A binder facing a mostly helical surface that mixes charged, polar and greasy side chains has a chemical problem: it must cover the greasy ones while replacing the water it strips from the rest. Here the surface belongs to the flagellar protein FlgN from Gallaecimonas, and the binder is a nanobody. All structures and binding outcomes below are computed predictions, not assay results.

Target sequence, possibly a single domain: MTVKEKLAALVKGVKADIVRCEELQKLLRHQERLLTRTDTDGLTHLNLVLTPTLDALAGSARERSSLLDGLGFGNGDDAMQLLLTKLPEKMSNDVAALWQALGQRLSQCKSINERNGHLLASQQELLAEVIGRTPLEYGVES

Starting nanobody: EVQLVESGGGVVQPGGSLRLSCVASRIGYNLNVVAWYRQTPGNQRDWLATILSNGTTEYADSVKGRFTVSRDNAKNTVYLQMNSLRPEDTALYYCRDFRGVYWGQGTLVTVSS

The predicted pose of the binder on its target:
């Protein structure tokens, strides 16, 4: 892939992940309601959708890391930010806004996940992987 | 909502030195990847230096060997040490944190004999 193609794929993936996080938030709020009612059949059915959603986010996070590494920015926690320092100012601002939006949605999902307290270990592991690849800003709301 | 604040600018003779500071206005906001830029009237901002959260640094060729970026995470502050200043270094200097789109207001550096 060319540099331009890698950048396009990275932006497309962040945009897609924002949408996936909005879906994930709805699923986690539904999980909260089912936990409150102790609805075990409902929880089993919810996992049929929740697990693939988490898998898609985790896969997208790994692809993002691979794209950043292929662009020469490594696979560390600062790779996206380093890319942003190299982009023309307008493009850097646009991509940074998308990146911040994704971080905010993941932070919201993390909050609901922690309240639910009864998530499956695999679900917690996948969400932790996604969060670990996205810088979150403490104390900032939408 | 978050503002970065640059300080330490002023008037200095050629060959002189200045140290600029960059802090966040919001308590609890930790600086992440920070870069320094400068701007002269009528021109785009020029990138000068970047410091990563782990302290790794990178410099533009125009300032290598003269400018040093550093950080003190305990004070949540990033510095730009500018040595051997030249009249062409006269500019408005900005810091930017790359967790989002946060810029400072700039601090003016004037190098004049």
């Amino acid at each position: 892939m060319t540099v331009k193609e890698k950048l396009a794929a990275l932006v497309k993936g962040v945009k897609a992940d924002i949408v996936r996080c909005e879906e994930l938030q709805k699923l986690l709020r539904h999980q909260e309601r089912l936990l409150t009612r102790t609805d075990t059949d409902g929880l089993t059915h919810l996992n049929l959708v929740l697990t693939p959603t988490l898998d898609a986010l985790a896969g997208s996070a790994r692809e993002r890391s691979s794209l950043l590494d292929g662009l020469g920015f490594g696979n560390g926690d600062d790779a996206m930010q380093l890319l942003l320092t190299k982009l023309p100012e307008k493009m850097s601002n646009d991509v940074a806004a998308l990146w911040q939006a994704l971080g905010q949605r993941l932070s919201q999902c993390k909050s609901i996940n922690e309240r639910n307290g009864h998530l499956l270990a695999s679900q917690q592991e996948l969400l932790a992987e996604v969060i670990g690849r996205t810088p979150l800003e403490y104390g900032v709301e939408s | 909502e978050v503002q970065l604040v640059e300080s330490g600018g002023g008037v200095v003779q050629p060959g002189g030195s200045l140290r600029l500071s960059c802090v966040a206005s919001r308590i609890g906001y930790n600086l992440n990847v920070v870069a320094w830029y400068r701007q002269t009237p009528g021109n785009q901002r020029d990138w000068l230096a970047t410091i990563l959260s782990n302290g790794t640094t990178e410099y533009a060729d125009s300032v290598k060997g003269r400018f040093t970026v550093s950080r003190d995470n305990a004070k949540n502050t990033v510095y730009l040490q500018m040595n051997s200043l030249r009249p062409e270094d006269t500019a408005l200097y900005y810091c930017r944190d790359f967790r989002g789109v946060y810029w400072g207001q700039g601090t003016l550096v004037t190098v004049s004999s």

Numbering runs sequentially along each chain, without an antibody scheme. Every swap is made in the nanobody, and each trial is compared with the parent, the best design so far.

Trial 1 is R96Y, in CDR3, where Arg96 hydrogen-bonds to FlgN's Ser92 and Asn93. The variant comes out behind in the prediction, with no reliable placement on the target. A rigid tyrosine probably cannot reproduce arginine's flexible reach and hydrogen-bond donors.

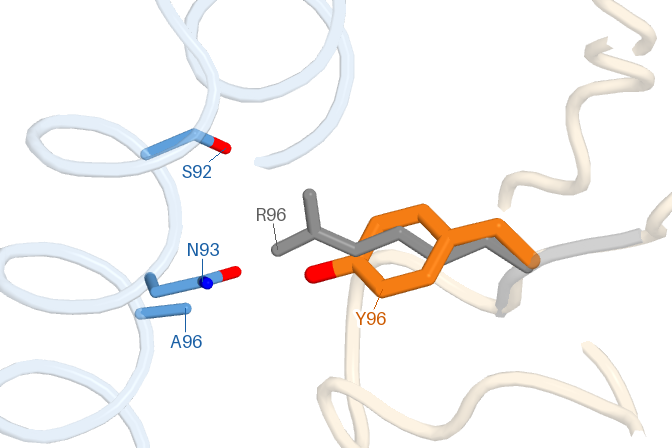
R96Y near FlgN's Ser92, Asn93 and Ala96, with the old side chain gray, the new one orange and target residues blue. In every panel, a dashed line is a polar contact in that particular model; the description keeps to bonds found in a majority of the models.

Trial 2, L31G, removes a CDR1 leucine that has no stable contact with the target. The calculation strongly favors it, and it becomes the parent. The backbones of Gly31, Val33 and Arg99 now hydrogen-bond to FlgN's Gln81, and Leu52 meets target Leu82, although Arg96 loses target Asn93. Glycine's freedom plausibly lets the loop turn its backbone toward the glutamine.

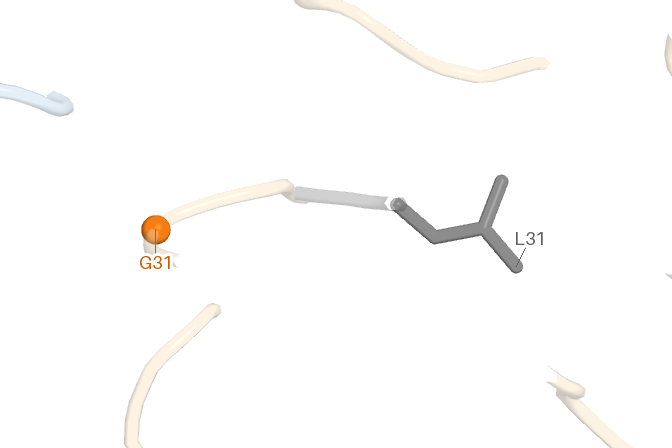
The L31G site, with no target residue close enough to be drawn.

Trial 3 is V101N. In CDR3, Val101 rests against FlgN's Asn93, Ala96 and Ala97, and its backbone bonds to target Gln100. This design is less likely to bind, by the model. Asn101 keeps only the Ala96 contact, and the pose shifts, bringing framework Arg45 to target Glu89 but breaking the backbone bonds to Gln81. Those losses may outweigh the gain.

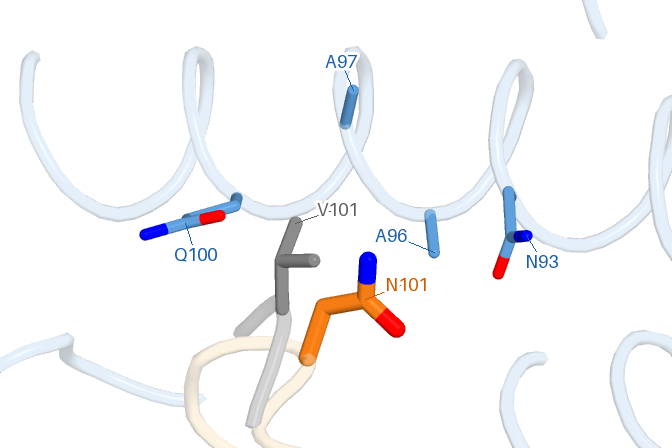
V101N beside FlgN's Asn93, Ala96, Ala97 and Gln100.

Trial 4 combines G28S+F98M+V101N. Gly28 in CDR1 has no lasting contact, Phe98 in CDR3 covers FlgN's Gln81, Leu84 and Thr85, and Val101 sits as before. The combination comes out ahead in the prediction and is carried forward. Ser28 stays unengaged, Met98 covers the same patch, and Asn101 hydrogen-bonds to target Asn93. The pose shifts, trading the backbone bonds to Gln81 for contacts from framework Gln44 and Arg45 to target Glu89. Since V101N alone fell behind, its companions seem to matter, though their roles cannot be separated.

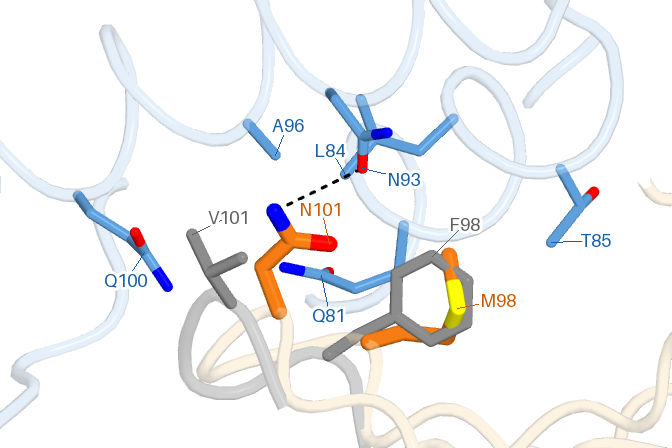
F98M+V101N with FlgN's Gln81, Leu84, Thr85, Asn93 and Ala96.

Trial 5, G100Y, changes a CDR3 glycine whose backbone bonds to FlgN's Gln100. The calculation disfavors it. That bond survives and backbone bonds to target Gln81 return, but Arg99 loses its salt bridge to target Asp78 and its packing against Gln81. In this parent, the ring may unsettle its neighbor.

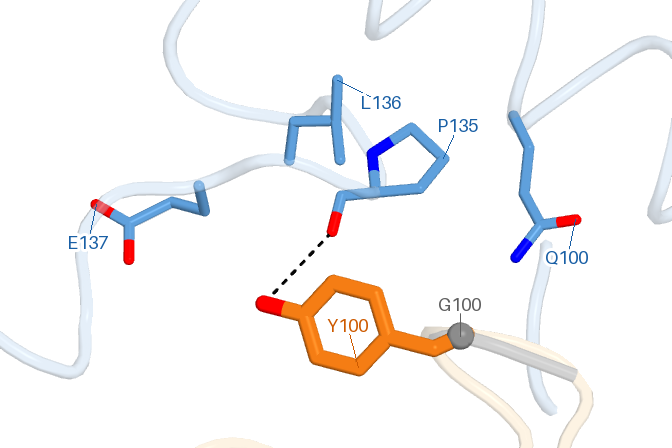
G100Y near FlgN's Gln100, Pro135, Leu136 and Glu137.

Trial 6 is R99Y, replacing the CDR3 arginine that pairs with FlgN's Asp78 and leans on Gln81. The variant falls far behind in the prediction, and no dependable pose emerges. A neutral ring presumably suits this acidic neighborhood less than a long, positive side chain does.

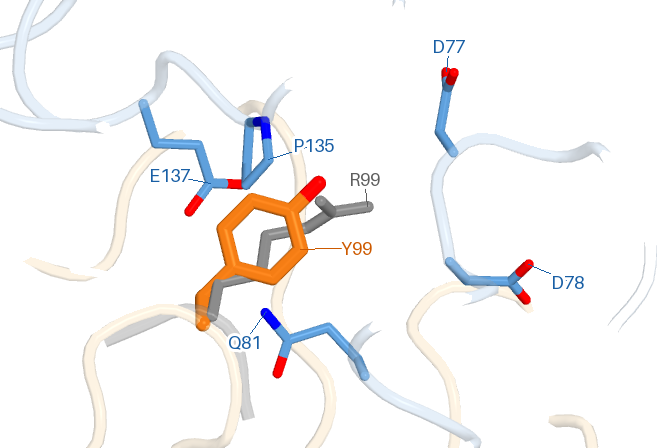
R99Y near FlgN's Asp77, Asp78, Gln81 and Glu137.

Trial 7, L52V, shortens a CDR2 leucine lying against FlgN's Asp78 and Leu82. The prediction is about level, and the parent stays. Val52 retains the Leu82 contact, while Asn32 gains target Tyr138 and Trp103 loses its bond to target Asn93. Leucine's extra reach appears dispensable.

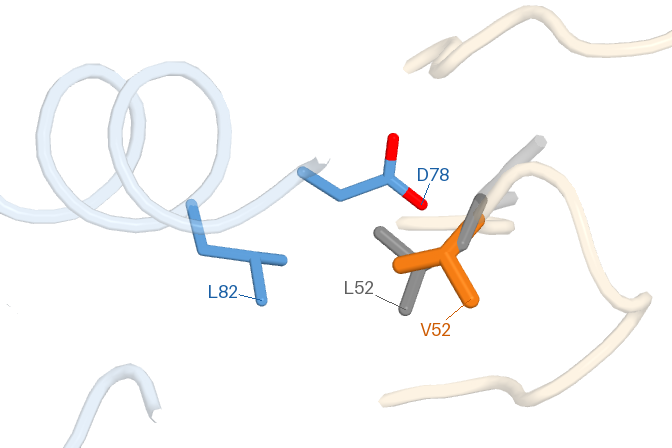
L52V beside FlgN's Asp78 and Leu82.

Trial 8 is S53N. Ser53, in CDR2, hydrogen-bonds to FlgN's Asp78 through both backbone and side chain. By the model, the variant is less likely to bind. Asn53 makes no lasting contact, and the Arg99 salt bridge goes too, despite regained backbone bonds to target Gln81. A short hydroxyl probably fits the carboxylate where a longer amide does not.

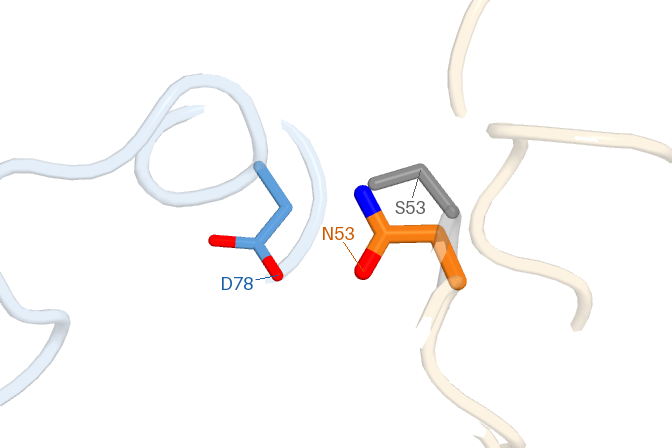
S53N beside FlgN's Asp78.

Trial 9 makes G100S+N101P+Y102F in CDR3. Gly100 bonds to FlgN's Gln100, Asn101 bonds to Asn93 and touches Ala96, and Tyr102 has no steady partner. The set is disfavored by the calculation. Ser100 and Phe102 only graze the target, while Pro101 lies against its Ala96 and Ala97. Losing the hydrogen bonds at 100 and 101, along with the Arg99 salt bridge, may explain the drop.

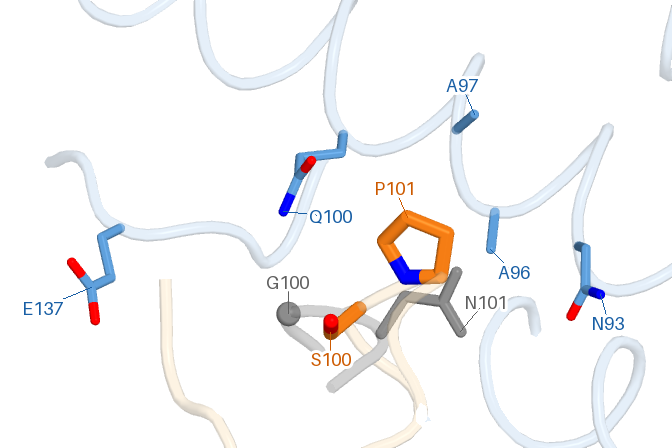
G100S+N101P near FlgN's Asn93, Ala96, Ala97 and Gln100.

Trial 10 is V33T+L52Y+S53D. Val33, in CDR1, contacts FlgN's Asp78 and Gln81, Leu52 contacts Asp78 and Leu82, and Ser53 bonds to Asp78. The design comes out far behind in the prediction, without a credible pose. Repulsion between the new aspartate and Asp78 is one suspect, but no swap is isolated.

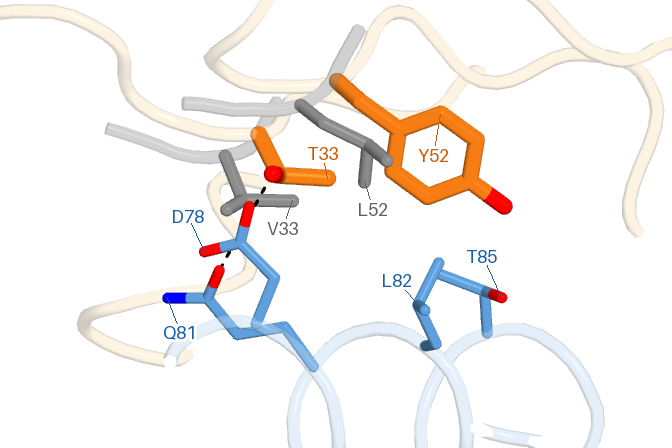
V33T+L52Y with FlgN's Asp78, Gln81, Leu82 and Thr85.

Trial 11 joins T50Y+L52A+R96Y. Thr50 in CDR2 brushes FlgN's Thr85, Leu52 meets Asp78 and Leu82, and Arg96 bonds to Ser92. The calculation strongly disfavors the variant and cannot place it reliably. R96Y already had that effect on placement alone, so it may be responsible again.

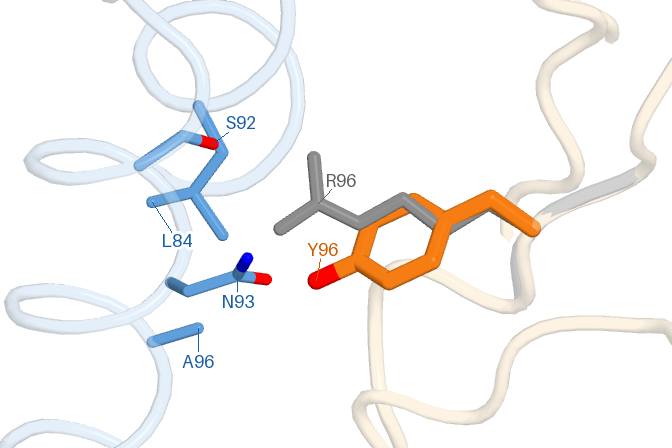
R96Y near FlgN's Leu84, Ser92, Asn93 and Ala96.

Trial 12, V33H+S53K+R96L, changes the valine against FlgN's Asp78 and Gln81, the serine bonded to Asp78, and the arginine bonded to Ser92. It is much less likely to bind, by the model, and finds no settled pose. Lysine offers Asp78 an opposite charge, but that may not repay added bulk and lost hydrogen bonds.

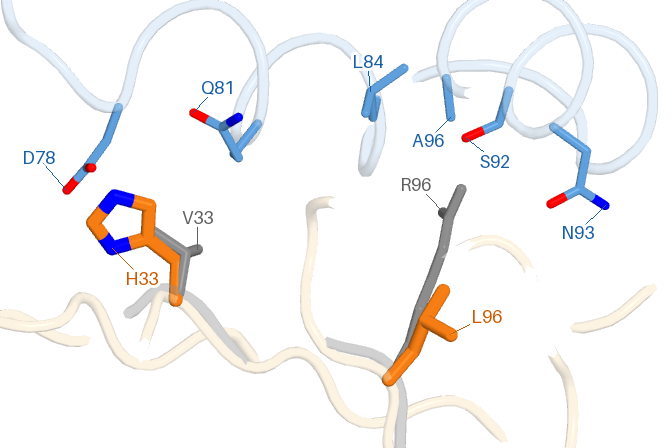
V33H+R96L near FlgN's Asp78, Gln81, Ser92 and Asn93.

Trial 13 is N32S+L52S+S53T+G100Y. Asn32 in CDR1 has no stable contact, Leu52 meets FlgN's Asp78 and Leu82, Ser53 bonds to Asp78, and Gly100 bonds to Gln100. The calculation favors this set, making it the parent. Thr53 keeps serine's bonds and adds packing against Asp78, Tyr100 keeps the backbone bond, and both new serines touch only lightly. Gly31 and Val33 regain backbone bonds to target Gln81, and Val33 reaches Leu82, while Gln44 leaves Glu89. Smaller side chains may let the loops settle closer. G100Y alone fell behind, so its effect either depends on context or is outweighed here.

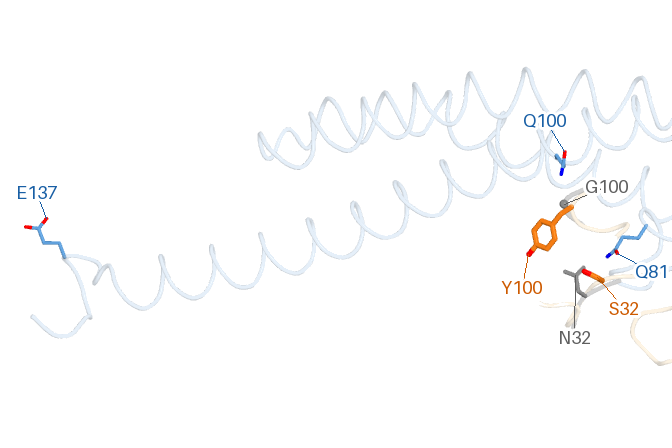
N32S+G100Y with FlgN's Gln81, Gln100 and Glu137.

Trial 14 makes V33I+T53Y+N101R. Val33 contacts FlgN's Asp78, Gln81 and Leu82, Thr53 bonds to Asp78, and Asn101 bonds to Asn93. The prediction puts the variant far behind. In a shifted pose, Arg101 bonds to target Ser92 and Asn93, and new contacts form at target Thr85. However, Ile33 and Tyr53 keep only packing, and Gly31, Arg45 and Arg96 lose polar contacts. The bonds lost around Asp78 and Gln81 plausibly matter more than those gained.

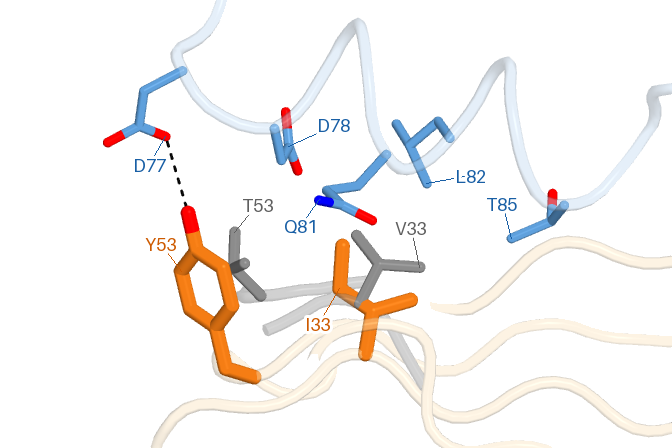
V33I+T53Y beside FlgN's Asp78, Gln81, Leu82 and Thr85.

Trial 15 is S32Y+T53H+M98S+N101H. Ser32 grazes FlgN's Gln81, Thr53 bonds to Asp78, Met98 covers Gln81, Leu84 and Thr85, and Asn101 bonds to Asn93. Binding is far less likely, by the model, and no trustworthy pose appears. Crowding from the rings and lost cover over Leu84 could both contribute.

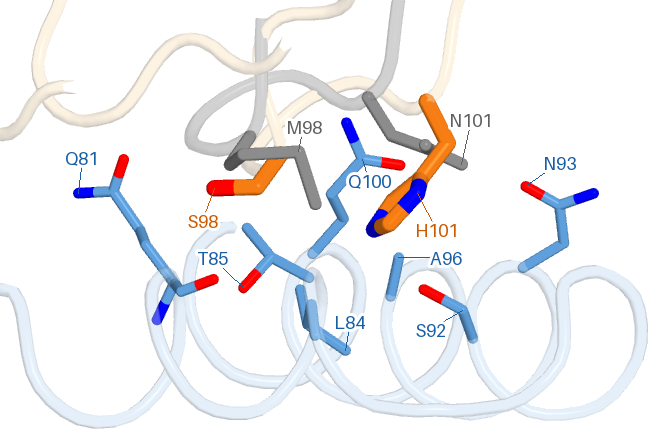
M98S+N101H near FlgN's Gln81, Leu84, Thr85 and Asn93.

Trial 16, G31E+M98I+R99Y, changes residues that all contact FlgN's Gln81, with Met98 also covering Leu84 and Thr85. It comes out behind in the prediction. The nanobody moves to another site: Glu31 pairs with target Lys26, Ile98 meets His30 and Leu34, and Tyr99 meets Arg29, His30 and Arg33. The swaps probably weaken the original site while suiting this more basic patch.

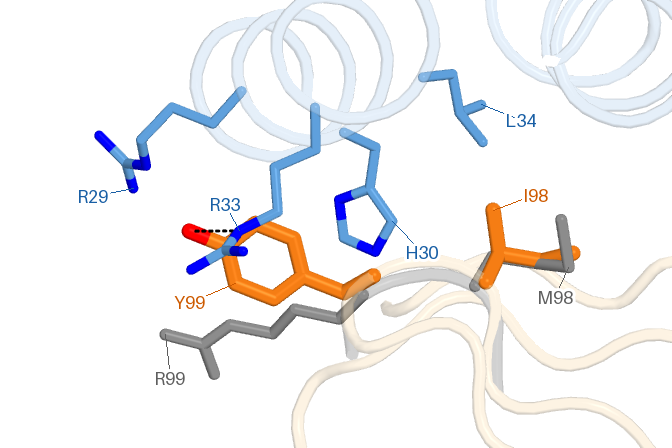
M98I+R99Y with FlgN's Arg29, His30, Arg33 and Leu34.

The best design overall comes from trial 13 and carries G28S+L31G+N32S+L52S+S53T+F98M+G100Y+V101N. It is far ahead of the start in the prediction, with a confidently modelled interface.

Final nanobody: EVQLVESGGGVVQPGGSLRLSCVASRISYNGSVVAWYRQTPGNQRDWLATISTNGTTEYADSVKGRFTVSRDNAKNTVYLQMNSLRPEDTALYYCRDMRYNYWGQGTLVTVSS

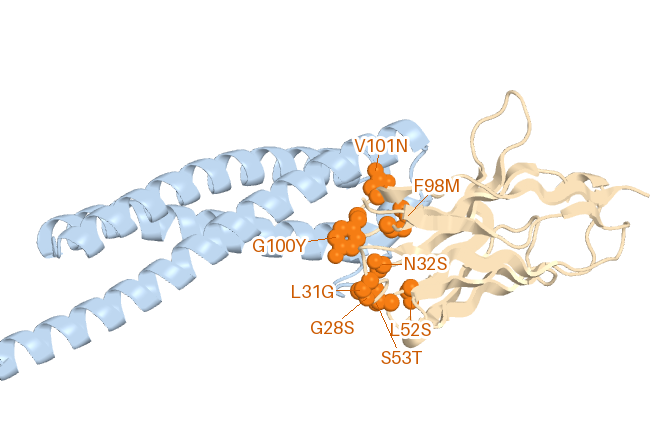
The final complex, with FlgN pale blue, the nanobody pale orange and side chains that differ from the start as orange spheres.

The predictions favor a binder that meets FlgN's Asp78 and Gln81 with compact residues: a small hydroxyl side chain at 53, glycine at 31 and valine at 33, with backbone hydrogen bonds to the glutamine. Position 98 suits a sizable nonpolar side chain, methionine or phenylalanine, over target Leu84 and Thr85. Arginine is favored at 96, facing target Ser92 and Asn93, and at 99, beside Gln81. In the final model, Asn101 also bonds to target Asn93, the backbone at 100 bonds to target Gln100, and Glu58 and Arg45 form salt bridges with target Lys86 and Glu89.

The calculations argue against tyrosine at 96 or 99 and against longer, charged or aromatic residues at 53, although most of the latter appear only in combinations. Asn101 and Tyr100 are favored only alongside other swaps, so each should be judged with its neighbors.